Redesigning an antibody against single-stranded DNA-binding protein

The target, single-stranded DNA-binding protein: MRTVNRHTLLGHVGNIIPLKNALKVNVATNREWQADGERKSATDWVQVTVLDKNQAKWIEENVGQGDLVYVEARISNSSYEKDGEQVYATDVIAQLFNLISKSRAHSQA

The starting antibody Fv: VH: QVQLQQWGAGLLKPSETLSLTCAVYGGSISKGFWSWIRQPPGKGLEWIGEITSRGRTNYNPSLKSRVTMSVDTSKNQFSLKVSSVTAADTAVYFCARLFYFYKENDVWGKGTTVTVSS VL: QSVLTQPPSASGTPGQRVSISCSGSSSLPRDATVWWYQQLPGTAPKLLIFDDDDRPSGVPDRFSGSKSGTSASLAISGLRSEDEADYYCAAFDYHLDITVFGTGTKVTVL

Folding the sequences together gives this model.
Amino acid sequence: MRTVNRHTLLGHVGNIIPLKNALKVNVATNREWQADGERKSATDWVQVTVLDKNQAKWIEENVGQGDLVYVEARISNSSYEKDGEQVYATDVIAQLFNLISKSRAHSQA
Amino acid sequence: QVQLQQWGAGLLKPSETLSLTCAVYGGSISKGFWSWIRQPPGKGLEWIGEITSRGRTNYNPSLKSRVTMSVDTSKNQFSLKVSSVTAADTAVYFCARLFYFYKENDVWGKGTTVTVSS
Amino acid sequence: QSVLTQPPSASGTPGQRVSISCSGSSSLPRDATVWWYQQLPGTAPKLLIFDDDDRPSGVPDRFSGSKSGTSASLAISGLRSEDEADYYCAAFDYHLDITVFGTGTKVTVL
């Protein structure tokens, strides 16, 4: 029986955090709505974990802060101990990571 | 080829501070994650911690309260201190540049035997 | 605490295949990649396998790695007397930003 676990993002890259054997990429998406005749907005941040070495290399070489990216990921819950306390995490593990457009700061051409 | 040479005092009394230094030859300390690993007699490998050339450290949580690592980029060296040693700290201590996610292969020092008198 | 558990020993006769398991504790991230070290007596460890199943240049293809879920395995085919050593798995815990070594397996060639 095939199952599906798919999280998708189209958003702007914040910081890119290289760890020894993983890459963490923070991606911002925006929400807008109307309330009381006013336009409201909020930004949601999702930390994407990149575990594939070839994908991580490509991201570090081609992707920068502010760039628009499309990500397909899977979501996995986990728990671990830190400082004697149980910590619960939701991991967003990249499967597809595509550059859609460079930010103006990185786009020269 | 990158090579590591390590040194430090090999015989300590309880409560003293262990101090080891590792020098990098044939390459720059500016690349990679520089680690210390220890191995008690007849036992397995225990990762102590790592440091980057900018001074960012990560330590084994079980040792974190007693461990300090440092880097001297002008000398191309990094160091380990373990405070308040006991007989349980008796081990061979290795410095290494461990495998770093598609960028660098492992390089290990030859090890330094440290004995803490009981 | 993050732990990688290995059998304390494994043995075989020359030419046989020996497999070594490596099982991660529930606190280790399930998707952490695994690598393997060989440690000959009196020497520093040597990298055998990285990224679960990749071999560095110069490592014979009779050494192979695999991973399924939280369990990893190192296989040594065509066992030789020079393979008598201690073997360690390792993984990177990307929640805690630490490296974890396995408990180690002594391989004996009979």

The site centred on a target turn, L19 to A22, flanked by a helix bearing K53, A56, K57 and E60 and by strands bearing R74, Y80 and D91. Antibody residues are marked heavy or light and numbered sequentially along each chain; unmarked residues are the target's. All structures and binding effects were model predictions, so experiments might show otherwise.

1. Light F92N/H95V, in CDR-L3, made the antibody less likely to bind, by the model. Light F92 had rested against L19, K20 and N21, while light H95 had touched Y80 and hydrogen-bonded to S78 and D91. No reliable pose emerged, and losing either ring might have been responsible. The starting design remained the parent sequence.

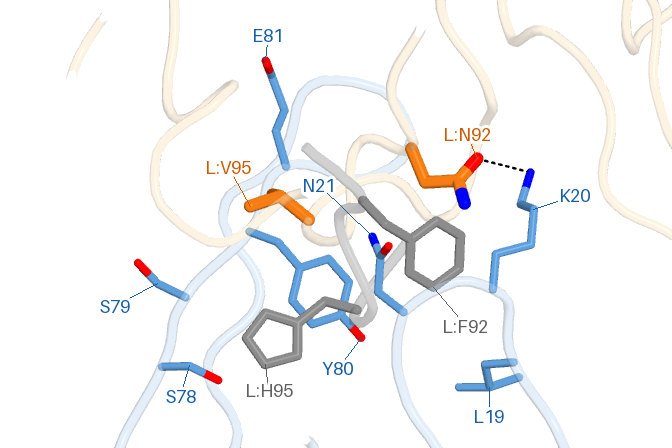
Light F92N/H95V, with old side chains gray, new ones orange and target residues, including L19, K20, N21 and Y80, blue. These views use one predicted model apiece and draw its polar contacts as dashes; the text goes by what most predictions agree on, which may be fewer bonds.

2. Heavy Y102W, in CDR-H3, raised the predicted likelihood of binding. Tyrosine had leaned on K57 and hydrogen-bonded to E60, whereas tryptophan lay against both. Its broader ring probably covered the helix well enough to outweigh the lost bond. This mutant became the parent sequence.

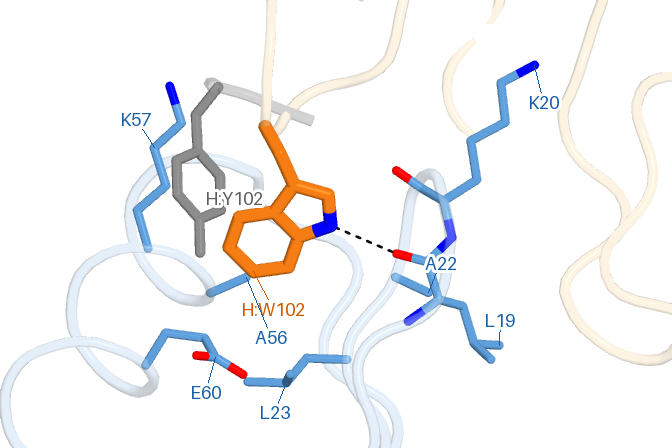
Heavy Y102W beside target A56, K57 and E60.

3. With heavy R56F and light D51W, the model found binding far less likely. Heavy R56, in CDR-H2, had only grazed P18 and L19, but light D51, in CDR-L2, had formed a salt bridge with K53. Replacing that charge with bulk was the likelier cause, though the changes were not separated and the pose was uncertain.

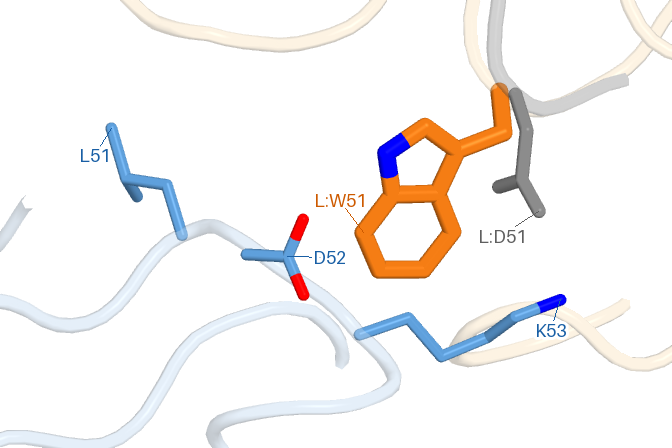
Light D51W, overlaid on the earlier pose, near target L51, D52 and K53.

4. Heavy Y100L/E104Y, in CDR-H3, was far less likely to bind in the prediction. Heavy Y100 had pressed against K20, and heavy E104 had lacked a steady target partner. Without a dependable pose, the contacts did not explain so large a loss.

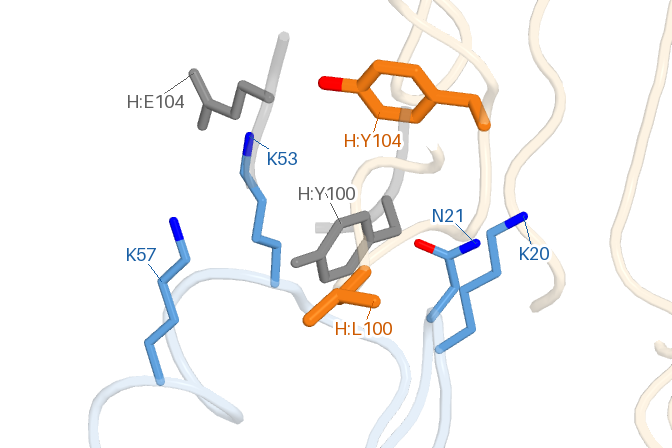
Heavy Y100L/E104Y, overlaid on the earlier pose, with target K20, N21 and K53.

5. For heavy L98K/F101Y, also in CDR-H3, the computed chance of binding fell sharply. Heavy F101 had nestled among N21, A22, K53 and A56, where an added hydroxyl may not have fitted. Heavy L98 had brushed K20, so lysine there might have been repelled. No trustworthy pose distinguished these explanations.

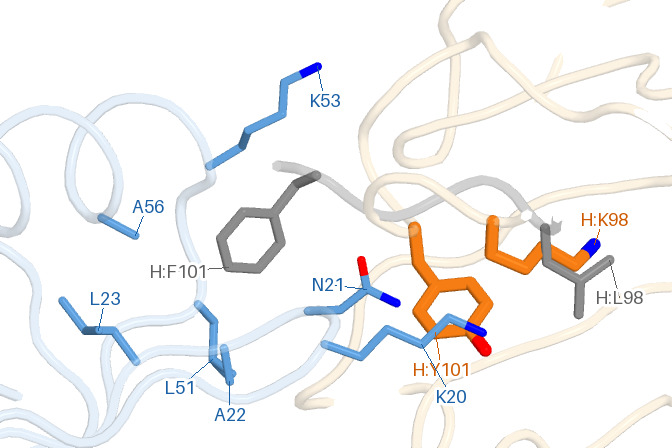
Heavy L98K/F101Y, overlaid on the earlier pose, among target K20, A22, K53 and A56.

6. Heavy F101V with light F92R/T99S left the mutant far less likely to bind, according to the model, which could not place it confidently. The changes removed two rings bordering N21 and altered light T99, a hydrogen-bond partner of K20. Lost packing or a positive charge near K20 could each have contributed.

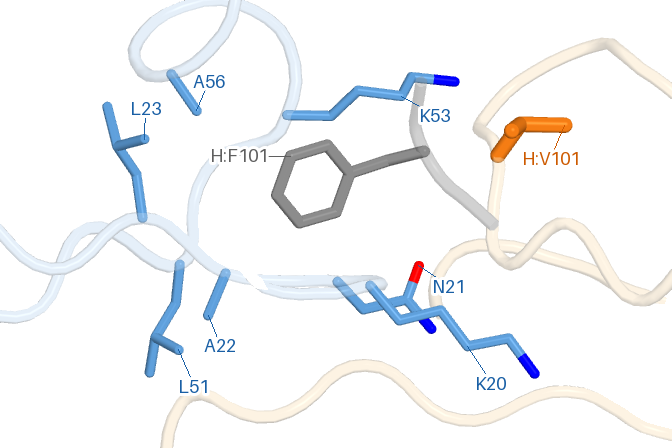
Heavy F101V, overlaid on the earlier pose, facing target N21, A22, K53 and A56.

7. Heavy W102L made binding far less likely, by the model. Tryptophan had covered K57 and E60, and with leucine no convincing pose remained. This single change suggested that hydrophobicity alone was insufficient, and that those long target side chains suited a broad, flat ring.

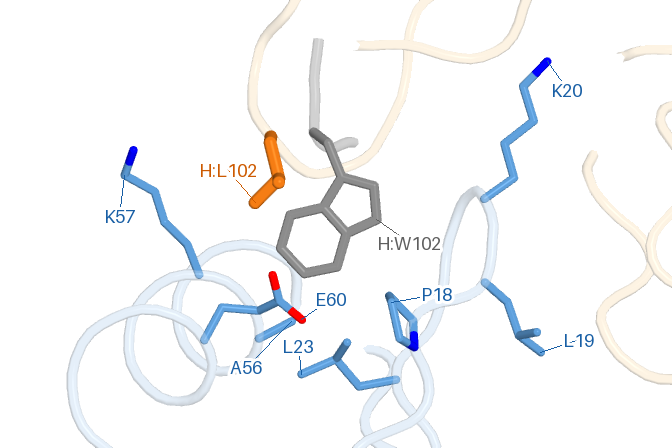
Heavy W102L with target L23, A56, K57 and E60.

8. Heavy E104D with light D97E left the predicted likelihood of binding about the same. Neither acid at heavy 104 held a steady target contact, and both at light 97, in CDR-L3, touched L19. Charge and contacts were preserved, and the parent sequence was kept.

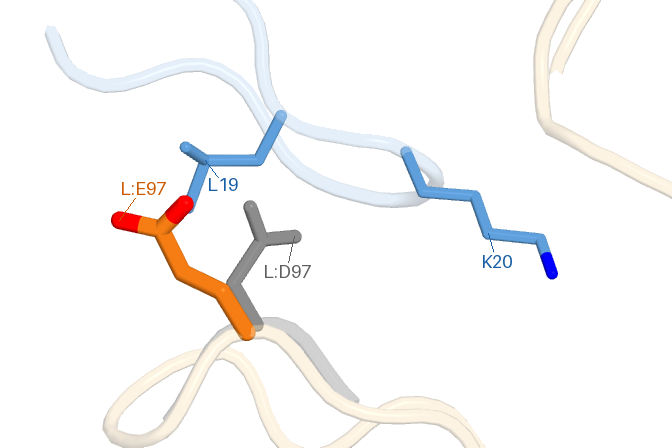
Light D97E beside target L19 and K20.

9. Pairing heavy F101V with light F92Y gave a mutant modelled as less likely to bind. Valine still reached N21 and K53 but lost A22, A56 and the backbone hydrogen bond to N21; tyrosine kept K20 and N21 but lost L19. Valine was probably too short to fill the space, although neither change was tested alone.

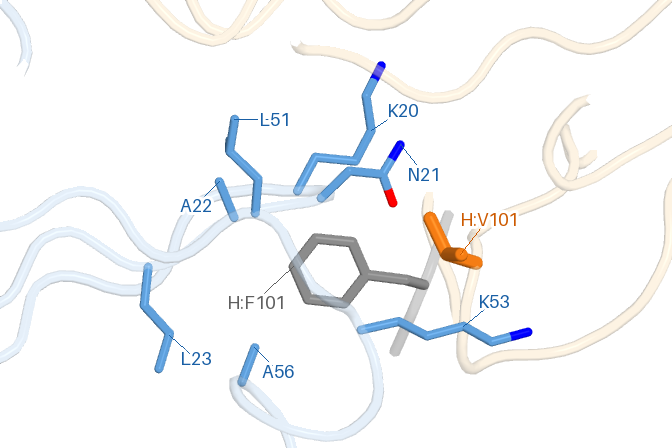
Heavy F101V among target N21, A22, K53 and A56.

10. Heavy Y100S/E104D was more likely to bind, by the model, and became the parent sequence. Serine still met K20, and aspartate just reached K53. Heavy F99 gained a backbone hydrogen bond to K20, although heavy E50 lost its salt bridge to that lysine. The smaller side chains may have let CDR-H3 settle differently against the turn.

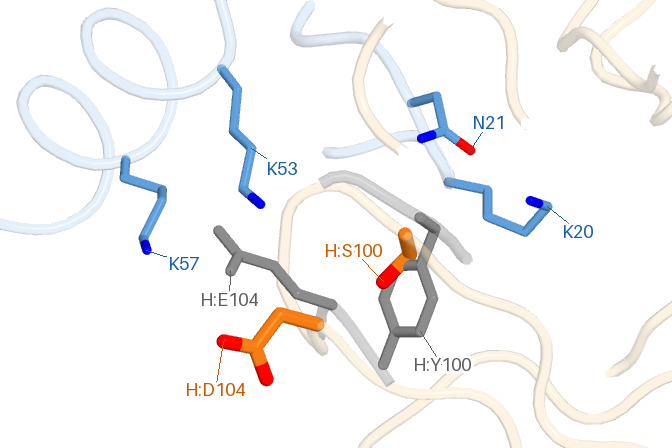
Heavy Y100S/E104D near target K20, N21 and K53.

11. Light H95N/T99W greatly reduced the computed likelihood of binding. Light H95 had hydrogen-bonded to S78 and D91 and lain against Y80, while light T99 had hydrogen-bonded to K20. Asparagine may have fallen short, or tryptophan may have crowded the lysine; the pose was too uncertain to tell.

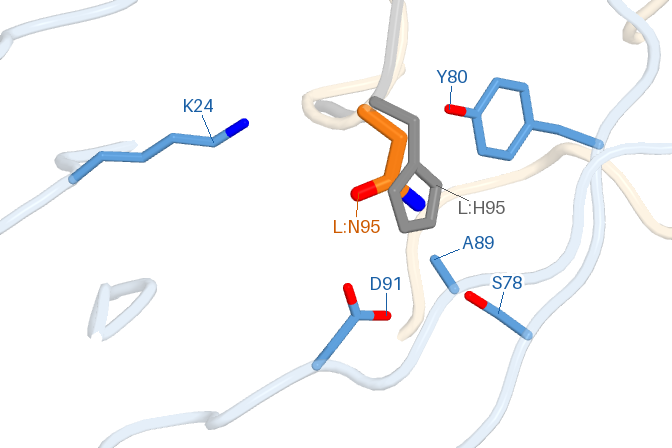
Light H95N, overlaid on the earlier pose, beside target S78, Y80 and D91.

12. With heavy F33N/S100G, predicted binding became less likely. Heavy F33, in CDR-H1, had covered L19 and K20, whereas asparagine made no lasting contact. Glycine only skimmed K20, where serine had sat against it. Both changes thinned the packing around the turn, plausibly explaining the decline.

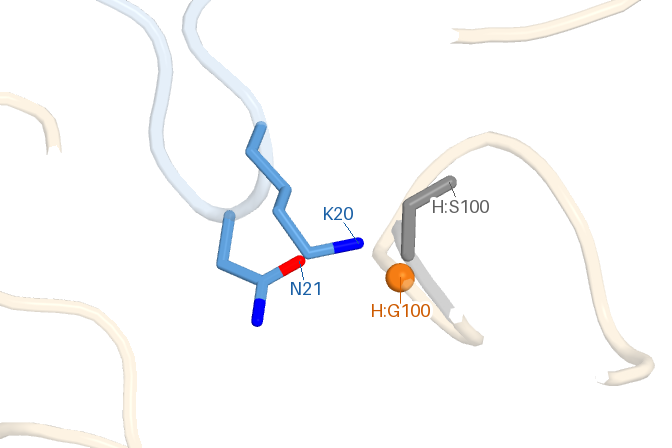
Heavy S100G beside target K20 and N21.

13. Heavy F99P with light L28F/T33Y made binding more likely in the model, and all were carried forward. In CDR-L1, light T33 had scarcely reached N21, but tyrosine lay along K53 and hydrogen-bonded to its backbone. Light 28 had no steady contact before or after. Proline kept the backbone bond to K20 and perhaps stiffened CDR-H3. Tyrosine offered the clearest explanation, but was not tested alone.

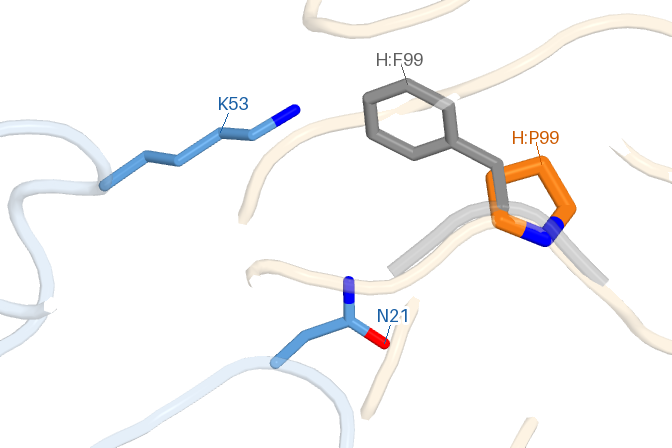
Heavy F99P with target N21 and K53.

14. Light F92Y/D97E improved the modelled chance of binding and became the parent sequence. Tyrosine retained contact with L19, K20 and N21, and glutamate with L19, so the contacts did not explain the gain. The result did cast more suspicion on heavy F101V in mutant 9.

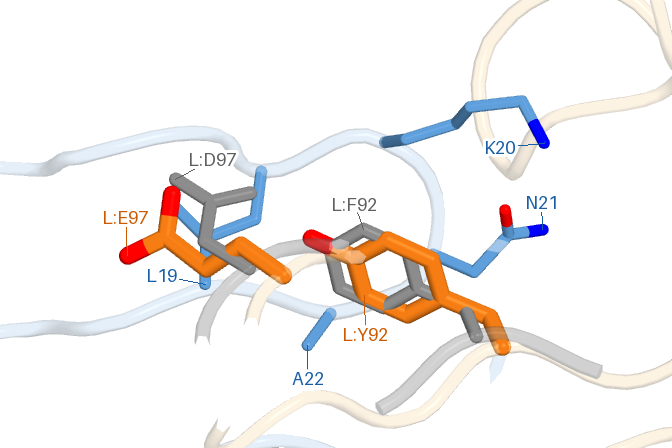
Light F92Y/D97E along target L19, K20, N21 and A22.

15. Heavy W102Y with light D31R was far less likely to bind, by the model. Tryptophan had by now touched P18, L23, A56, K57 and E60 and hydrogen-bonded to the L19 backbone; tyrosine held only E60. In CDR-L1, arginine replaced a salt bridge to R74 with like charges close together. Both changes probably hurt.

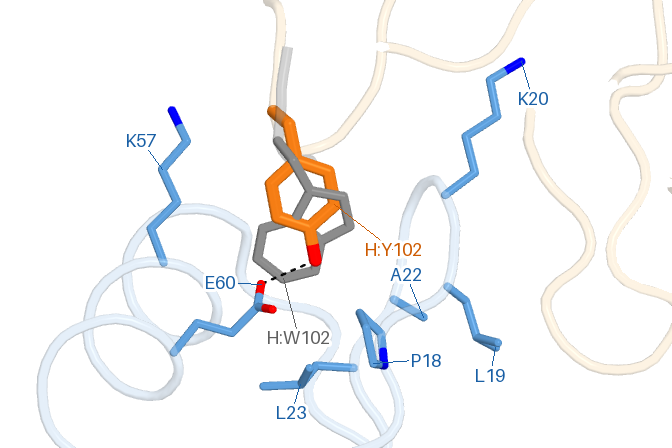
Heavy W102Y among target P18, L19, L23, K57 and E60.

Mutant 14 was the best overall, predicted to be far more likely to bind than the start. It carried heavy F99P/Y100S/Y102W/E104D and light L28F/T33Y/F92Y/D97E.

Its sequence: VH: QVQLQQWGAGLLKPSETLSLTCAVYGGSISKGFWSWIRQPPGKGLEWIGEITSRGRTNYNPSLKSRVTMSVDTSKNQFSLKVSSVTAADTAVYFCARLPSFWKDNDVWGKGTTVTVSS VL: QSVLTQPPSASGTPGQRVSISCSGSSSFPRDAYVWWYQQLPGTAPKLLIFDDDDRPSGVPDRFSGSKSGTSASLAISGLRSEDEADYYCAAYDYHLEITVFGTGTKVTVL

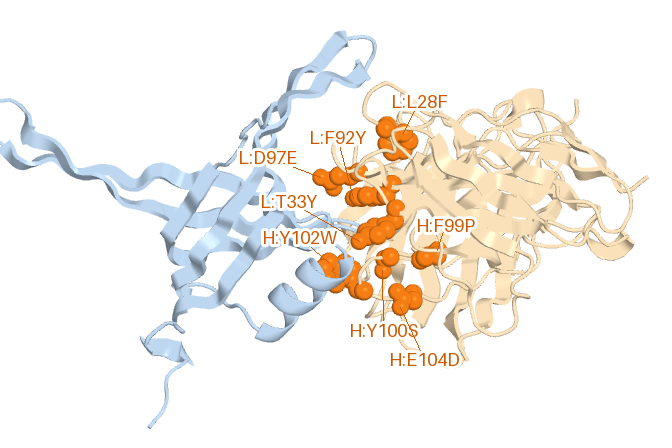
The final complex, with the target pale blue, the antibody pale orange and side chains differing from the start as orange spheres.

The predictions favored aromatic rings around the target's turn and helix: tryptophan at heavy 102, the best-isolated preference, phenylalanine at heavy 101 and heavy 33, and tyrosine or phenylalanine at light 92. Near K20, they favored small polar side chains at heavy 100 and light 99, alongside backbone hydrogen bonds from CDR-H3. Acids suited the basic patches, with light D51 and heavy D104 pairing with K53, and light D31 with R74. Light Y33 added packing on K53, while light Y94, light H95 and light L96 covered the strands around Y80 and D91.

The predictions disfavored shrinking the key rings, putting bulk at light 51 or light 99, and placing positive charge near K20 or R74, although most of those warnings came from combined changes.